Researcher: The target is a co-chaperone DjlA N-terminal domain-containing protein from Alphaproteobacteria, and the site spans parts of its helices and loops. The binder is a 118-residue nanobody.

Target sequence: MIVFDKLSLRQKTVLLALAKRMMIADSKVVIEEDALFGMLHAELGTNISTPTQDVFGEIDVSVFDDAHSQVVLILTLATMAFVDDNFHPNESSVLMKVTEQVNFSASDIAAVMDLAERQGRLIKDTESLFTRMSTR

Starting nanobody: QVQLVESGGGLVQAGGSLRLSCAASGSTFSRLAMGWYRQAPGKERELVAAILPSGRLIYYADSVKGRFTISRDNAKNTVYLQMNSLKPEDTAVYYCAANNFKTLSFYWGQGTQVTVSS

Structure prediction before any mutation:
């Protein structure tokens, strides 16, 4: 599981806003990422909110200014993208923009993306199991 | 790489109406969320209204609800702000803004002045 404890209040707020934008930009069918978003919100704190006006405005990703917060950002967004069948992470320009702004090597980015893919598959497989059991 | 050009601003009497237009070029307009900001003298720029690429509404500021309507025409690459029942406190420079949620790219127009006289 991704650990959010070291994020600042500002980093948590921006992370939640970015996650919400990815969901809104998809504009497609409801999928299990709602459960992941709910868990993300709960882990960040129920008092963290993203007012609707903050969903539209310019976001300053430079607030993620240390290696830990940058990994958390990329891993969280990439995991959500892998759960969402409407995105492919290598085609997500949000992830491309974020990865361009960190000083990670290509091999480090690949490692984070591989971990995100495995986490996304675990989440999808778990939801598939629950779905299968509830239709028995 | 997105260019935004506003038009339709001007001087209008209180209670009057104006329609702002913002023409977009350079990128695929149908993928952009669009919004209108305004900035009155001595105040911070504030979001007035915003609309998704689909035409679904995101936001209206409380001060403009029921009076302003945002809309878009994807065939003309244009977003509109219909401003009715204008008040002197609506006087501001109005800026068109575009946001590609997938690229984090955010674009500003140059602004158009709206002045509402009493």
């Amino acid at each position: 599981m991704i650990v959010f404890d070291k994020l600042s209040l500002r980093q948590k707020t921006v992370l939640l806003a970015l996650a919400k934008r990815m969901m809104i930009a998809d504009s497609k069918v409801v999928i299990e990422e709602d459960a992941l978003f709910g868990m993300l919100h709960a882990e960040l704190g129920t008092n963290i909110s993203t007012p609707t006006q903050d969903v539209f405005g310019e976001i300053d990703v430079s607030v993620f200014d240390d290696a830990h917060s940058q990994v958390v950002l990329i891993l969280t967004l990439a995991t959500m993208a892998f759960v969402d069948d409407n995105f492919h992470p290598n085609e997500s320009s949000v992830l491309m923009k974020v990865t361009e702004q960190v000083n990670f090597s290509a091999s480090d980015i690949a490692a984070v993306m591989d971990l995100a893919e495995r986490q996304g598959r675990l989440i999808k497989d778990t939801e598939s199991l629950f779905t299968r059991m509830s239709t028995r | 790489q997105v260019q935004l050009v506003e038009s339709g601003g001007g001087l209008v009497q209180a209670g009057g109406s104006l329609r702002l237009s913002c023409a977009a070029s350079g990128s695929t307009f149908s993928r952009l969320a669009m919004g209108w900001y305004r900035q009155a003298p001595g105040k911070e720029r504030e979001l007035v209204a915003a609309i998704l690429p689909s035409g679904r509404l995101i936001y209206y500021a409380d001060s403009v609800k029921g009076r302003f309507t945002i809309s878009r025409d994807n065939a003309k690459n244009t977003v509109y702000l219909q401003m009715n029942s204008l008040k002197p406190e609506d006087t501001a420079v109005y800026y068109c803004a575009a946001n590609n949620f997938k690229t984090l790219s955010f674009y500003w127009g140059q602004g158009t002045q709206v002045t509402v006289s009493s």

How do they meet?

Modeller: Every structure and binding outcome here is computed, not measured. Numbering is sequential along each chain, with no antibody scheme. The target's F56 is central, surrounded by binder residues including A33, Y37, A50, A97 and F106. The binder's CDR2 meets target I24, T52 and Q53, while CDR3 reaches target R21, A25, V94 and K97. This design is the current lead, and each variant is built on and compared with the lead of the moment.

Researcher: What does I58V + A97G do?

Modeller: Predicted binding is reduced. Binder I58 in CDR2 only grazes target T52 and F56, while A97 in CDR3 rests against F56. Both swaps remove nonpolar bulk, which may loosen the pocket, but the variant has no reliable pose to confirm that.

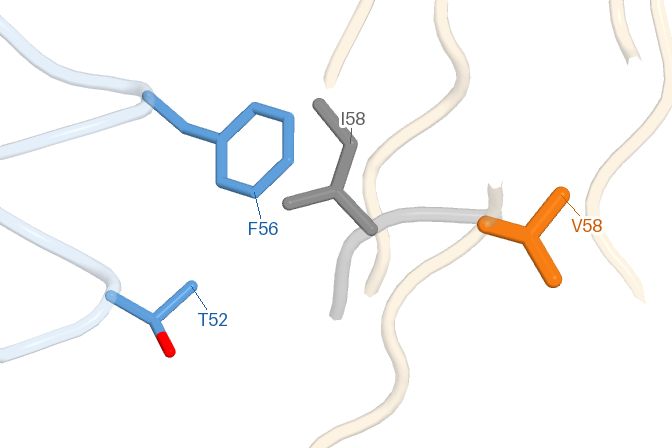
I58V near target T52 and F56, with the old side chain gray, the new one orange and target residues blue. Each close-up shows one of several predicted models, with close polar atoms joined by dashes; some don't hold up in repeat predictions, and the text doesn't count them.

Researcher: And G35N + N99I?

Modeller: That greatly reduces predicted binding. Binder G35 in CDR1 just reaches target F56, and N99 in CDR3 hydrogen-bonds to that residue's backbone. Isoleucine's side chain cannot make this bond, and asparagine may crowd the ring, though no dependable pose emerges.

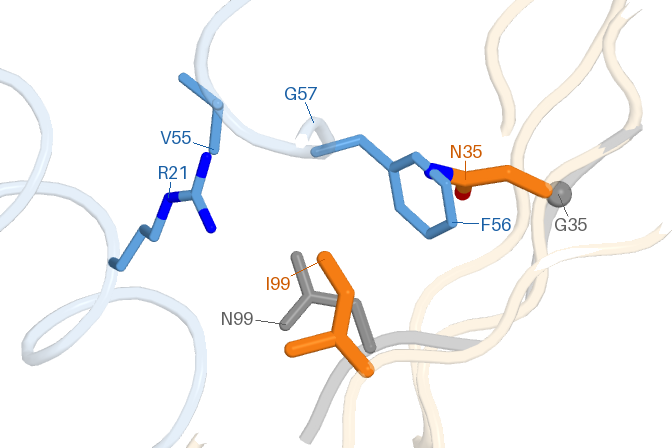
G35N + N99I laid onto the earlier pose, with target R21, V55, F56 and G57.

Researcher: What about Y59R in CDR2?

Modeller: Predicted binding is sharply reduced. The tyrosine lies against target T52 and Q53 and hydrogen-bonds to Q53. A flexible, charged arginine probably replaces that flat ring poorly, but its placement is uncertain.

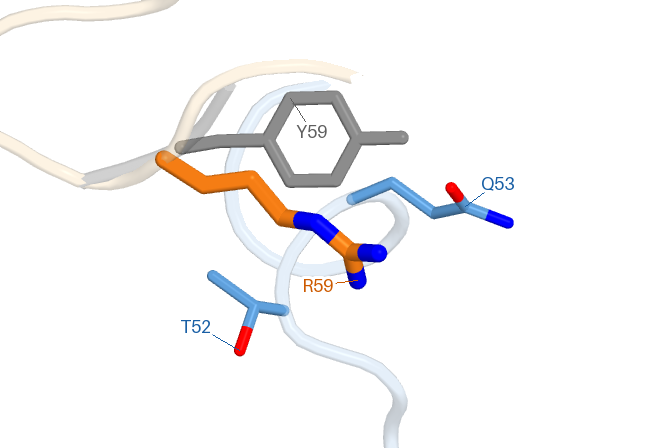
Y59R laid onto the earlier pose, beside target T52 and Q53.

Researcher: How does F101L in CDR3 fare?

Modeller: It leaves predicted binding about unchanged, so the start remains the current lead. Phenylalanine touches target R21, I24, A25 and F56, whereas leucine keeps only R21. The contacts don't explain why that costs so little.

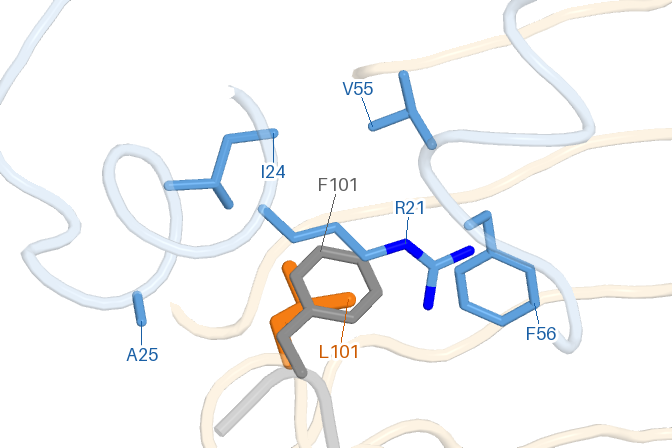
F101L among target R21, I24, A25, V55 and F56.

Researcher: What happens with N99D?

Modeller: Predicted binding is improved, and this becomes the current lead. Aspartate stays against target F56, hydrogen-bonds to the backbone of G57 instead of F56, and adds a salt bridge with R21. Binder F101 loses its F56 contact. The likely benefit is a negative charge beside the target's arginine with almost no change in size.

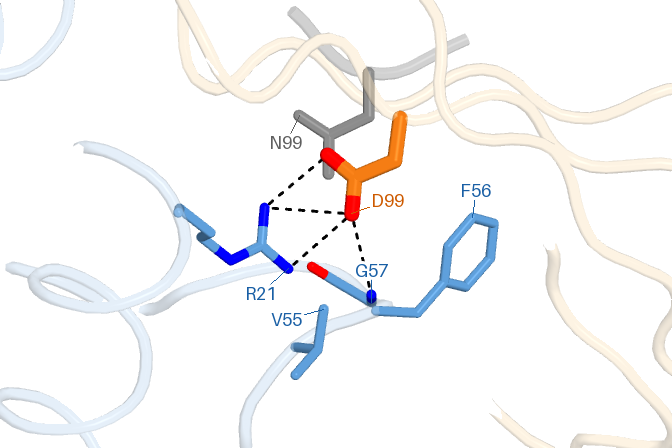
N99D with target R21, V55, F56 and G57.

Researcher: And K102V + F106Y, both in CDR3?

Modeller: The pair reduces predicted binding. Valine touches target S93 as lysine does in the current lead, and tyrosine keeps phenylalanine's contacts with target F56, G57 and E58. The contacts offer no explanation, and neither swap can be singled out.

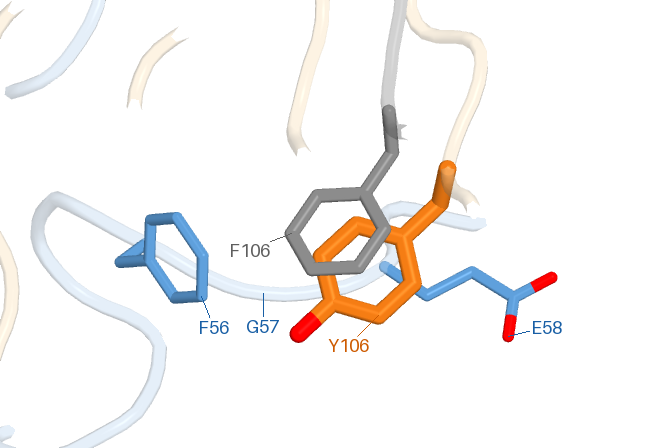
F106Y beside target F56, G57 and E58.

Researcher: What comes of F101Y + T103I?

Modeller: Predicted binding is essentially unchanged, and neither swap is kept. Tyrosine retains the contacts with target R21, I24, A25 and V55, adding a hydrogen bond to the V55 backbone without evident net gain. Binder position 103, also in CDR3, only brushes target K97 with either side chain.

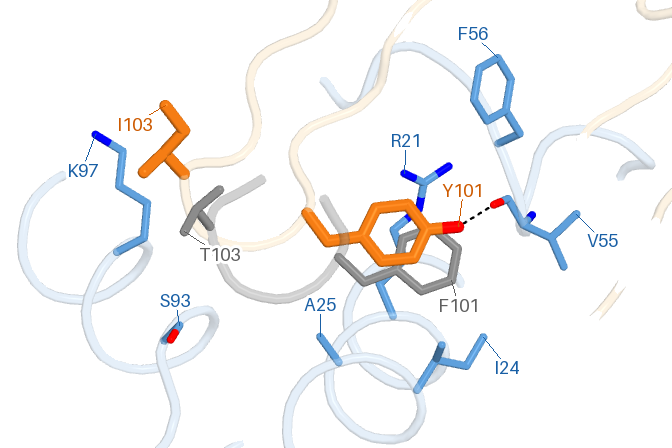
F101Y + T103I with target residues including R21, I24, V55 and K97.

Researcher: How about L52I + Y59T in CDR2?

Modeller: Here predicted binding is reduced. Isoleucine keeps target I24 and adds F56, while threonine trades tyrosine's contact with target T52 for Q53 and F56. Binder L57 and F101 also pick up target T52 and F56, respectively. These gains don't account for the decline. Losing the tyrosine ring would fit Y59R too, but is not isolated here.

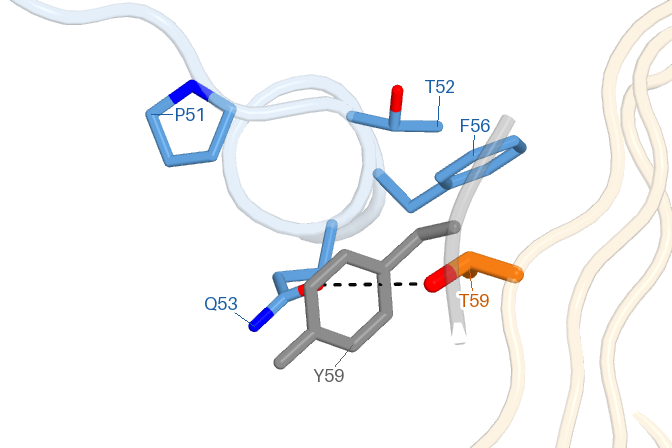
Y59T near target P51, T52, Q53 and F56.

Researcher: What does K102R + T103E give?

Modeller: Improved predicted binding, so both swaps join N99D in the current lead. Arginine keeps the contact with target S93, reaches A25 and hydrogen-bonds to its backbone, and forms a salt bridge with D26. Glutamate, like threonine, hardly meets target K97. Elsewhere, binder R56 gains a salt bridge with target E32. Arginine's broad charged tip plausibly helps, but the credit belongs to the pair.

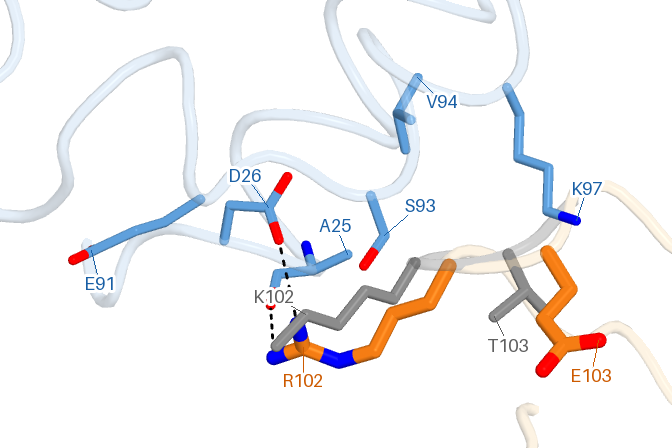
K102R + T103E with target residues including A25, D26, S93 and K97.

Researcher: And L104S in CDR3?

Modeller: Predicted binding stays roughly level, and the current lead stands. Leucine lies against target L18 and K97; serine touches S93 and K97 and hydrogen-bonds to S93. Binder R102 gains a backbone hydrogen bond to target S93, but loses its D26 salt bridge and its packing against A25 and S93. The gains and losses may cancel.

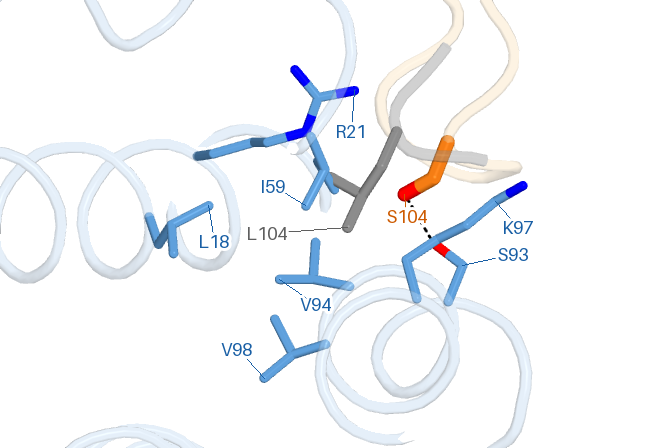
L104S with target residues including L18, S93 and K97.

Researcher: What about L52N + F106Y?

Modeller: Predicted binding is heavily reduced, with no trustworthy pose. In the current lead, binder L52 meets target I24, and F106 covers target F56, G57 and E58. Both swaps put polar groups on nonpolar side chains, which may be costly to bury.

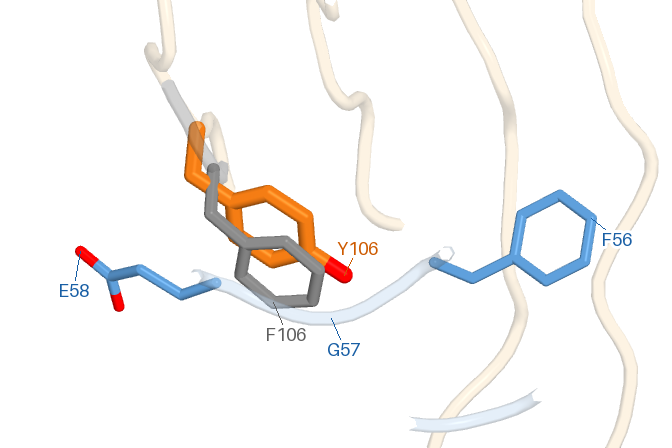
F106Y with target F56, G57 and E58.

Researcher: How does A50G + L104F do?

Modeller: It brings a large reduction in predicted binding. Binder A50 in CDR2 sits against target F56, whereas glycine holds no stable contact, and binder I58 loses F56 too. Phenylalanine keeps leucine's target partners, L18 and K97, and adds R21, V61, V94 and V98. A looser F56 pocket, crowding at binder position 104, or both could be responsible.

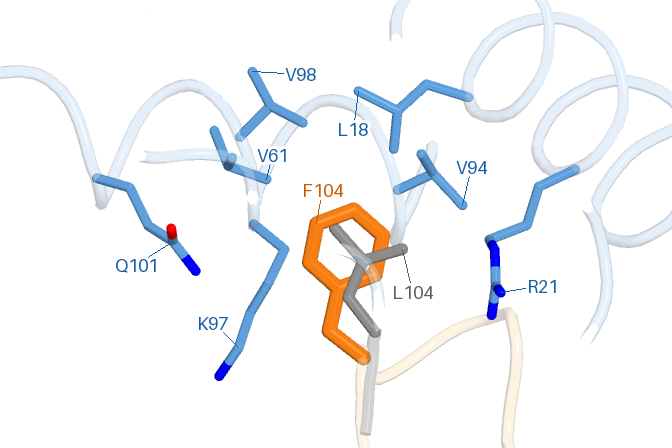
L104F among target residues including L18, R21, V61, V94, K97 and V98.

Researcher: What does D99N do?

Modeller: Predicted binding is reduced, so aspartate stays. Asparagine loses the salt bridge with target R21 and shifts its hydrogen bond from the G57 backbone back to F56. Among other changes, binder R56 loses its bridge to target E32, while F101 regains target F56. This reversal supports the inference that the negative charge matters.

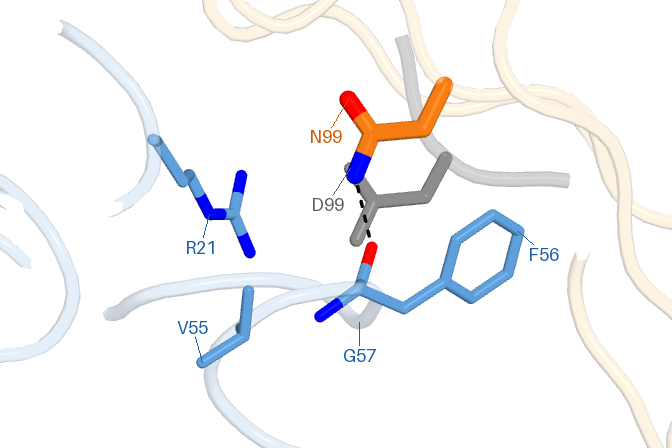
D99N with target R21, V55, F56 and G57.

Researcher: And F101A?

Modeller: That swap reduces predicted binding. Phenylalanine presses against target R21, I24 and V55, while alanine only skims R21, A25 and V94. Binder I58 also loses target F56. Since leucine and tyrosine are tolerated in earlier variants, the position seems to need bulk more than a particular ring.

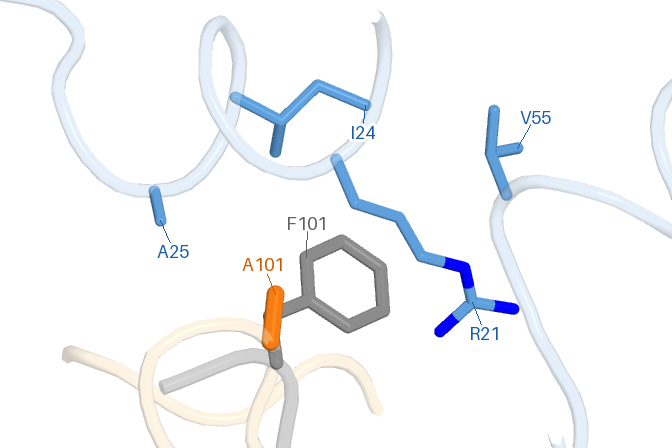
F101A beside target R21, I24, A25 and V55.

Researcher: What happens with I58L + L104S?

Modeller: Predicted binding is improved, making this the current lead. Binder position 58 moves from target F56 to T52 and V55, with a backbone hydrogen bond to T52. Serine gives up target L18, keeps K97 and bonds to S93 through both side chain and backbone. The backbones of binder F101 and R102 also bond to S93, although R102 loses target A25 and L52 loses target I24. Since L104S alone is about neutral, I58L appears to matter, by itself or together with serine.

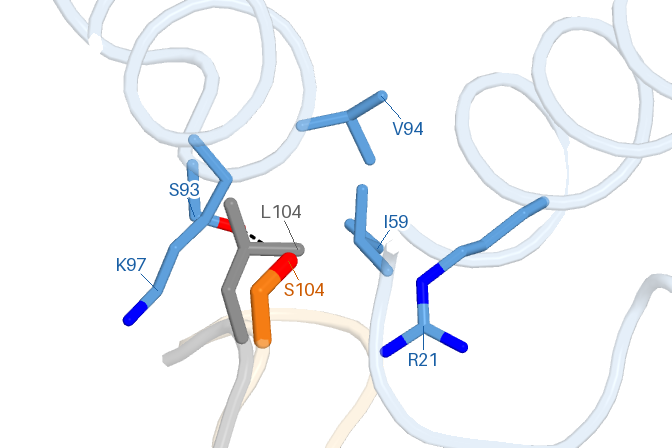
L104S, with the old binder laid onto the new pose, near target R21, I59, S93, V94 and K97.

Researcher: How about S104D?

Modeller: Predicted binding is strongly reduced. Aspartate forms salt bridges with target R21 and K97 and still touches S93, but serine's hydrogen bonds disappear. So do the backbone bonds from binder F101 to target S93 and from binder L58 to target T52. That network is apparently worth more than the new charge pairs.

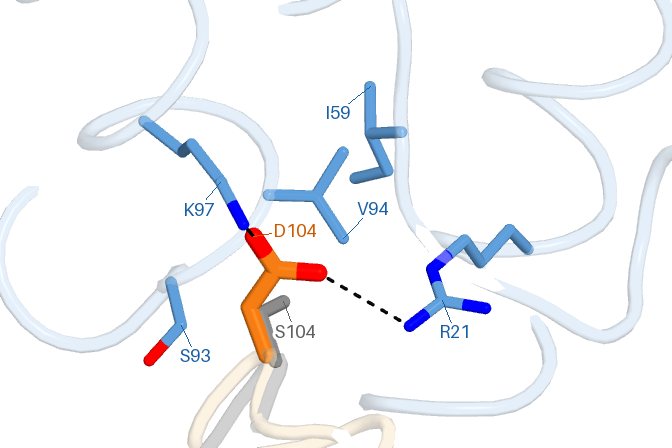
S104D near target R21, I59, S93, V94 and K97.

Researcher: Which design is best overall?

Modeller: The one carrying I58L + N99D + K102R + T103E + L104S. Its predicted binding is greatly improved over the start, with moderate confidence in the modelled interface.

Final sequence: QVQLVESGGGLVQAGGSLRLSCAASGSTFSRLAMGWYRQAPGKERELVAAILPSGRLLYYADSVKGRFTISRDNAKNTVYLQMNSLKPEDTAVYYCAADNFRESSFYWGQGTQVTVSS

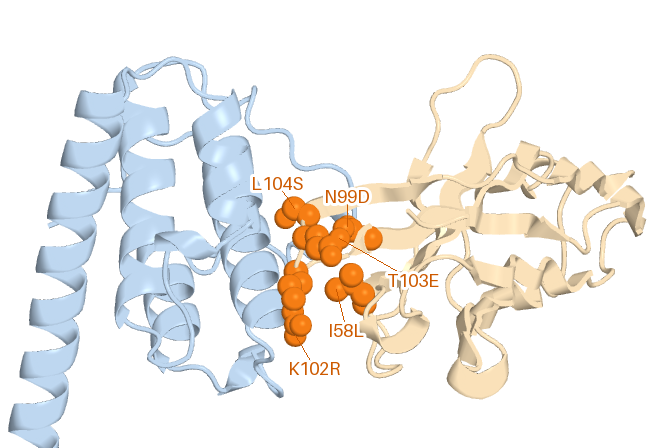
The whole final complex, target pale blue and binder pale orange, with side chains that differ from the start as orange spheres.

Researcher: What does this target want from a binder?

Modeller: The predictions favor a nonpolar pocket around target F56, built from the binder's small A33, A50 and A97 and larger Y37, L47 and F106. They favor aspartate at binder position 99 facing target R21, a bulky hydrophobic residue at 101, and tyrosine at 59 against target T52 and Q53. Binder L58 with S104 is favored alongside hydrogen bonds to target T52 and S93. R102 with E103 is also favored as a pair, though E103 makes little contact.

They disfavor arginine at binder position 59, alanine at 101 and aspartate at 104. Glycine in the F56 pocket and tyrosine at 106 also look risky, though that evidence comes only from paired swaps. Added contacts, even salt bridges, need not improve predicted binding when they displace existing hydrogen bonds.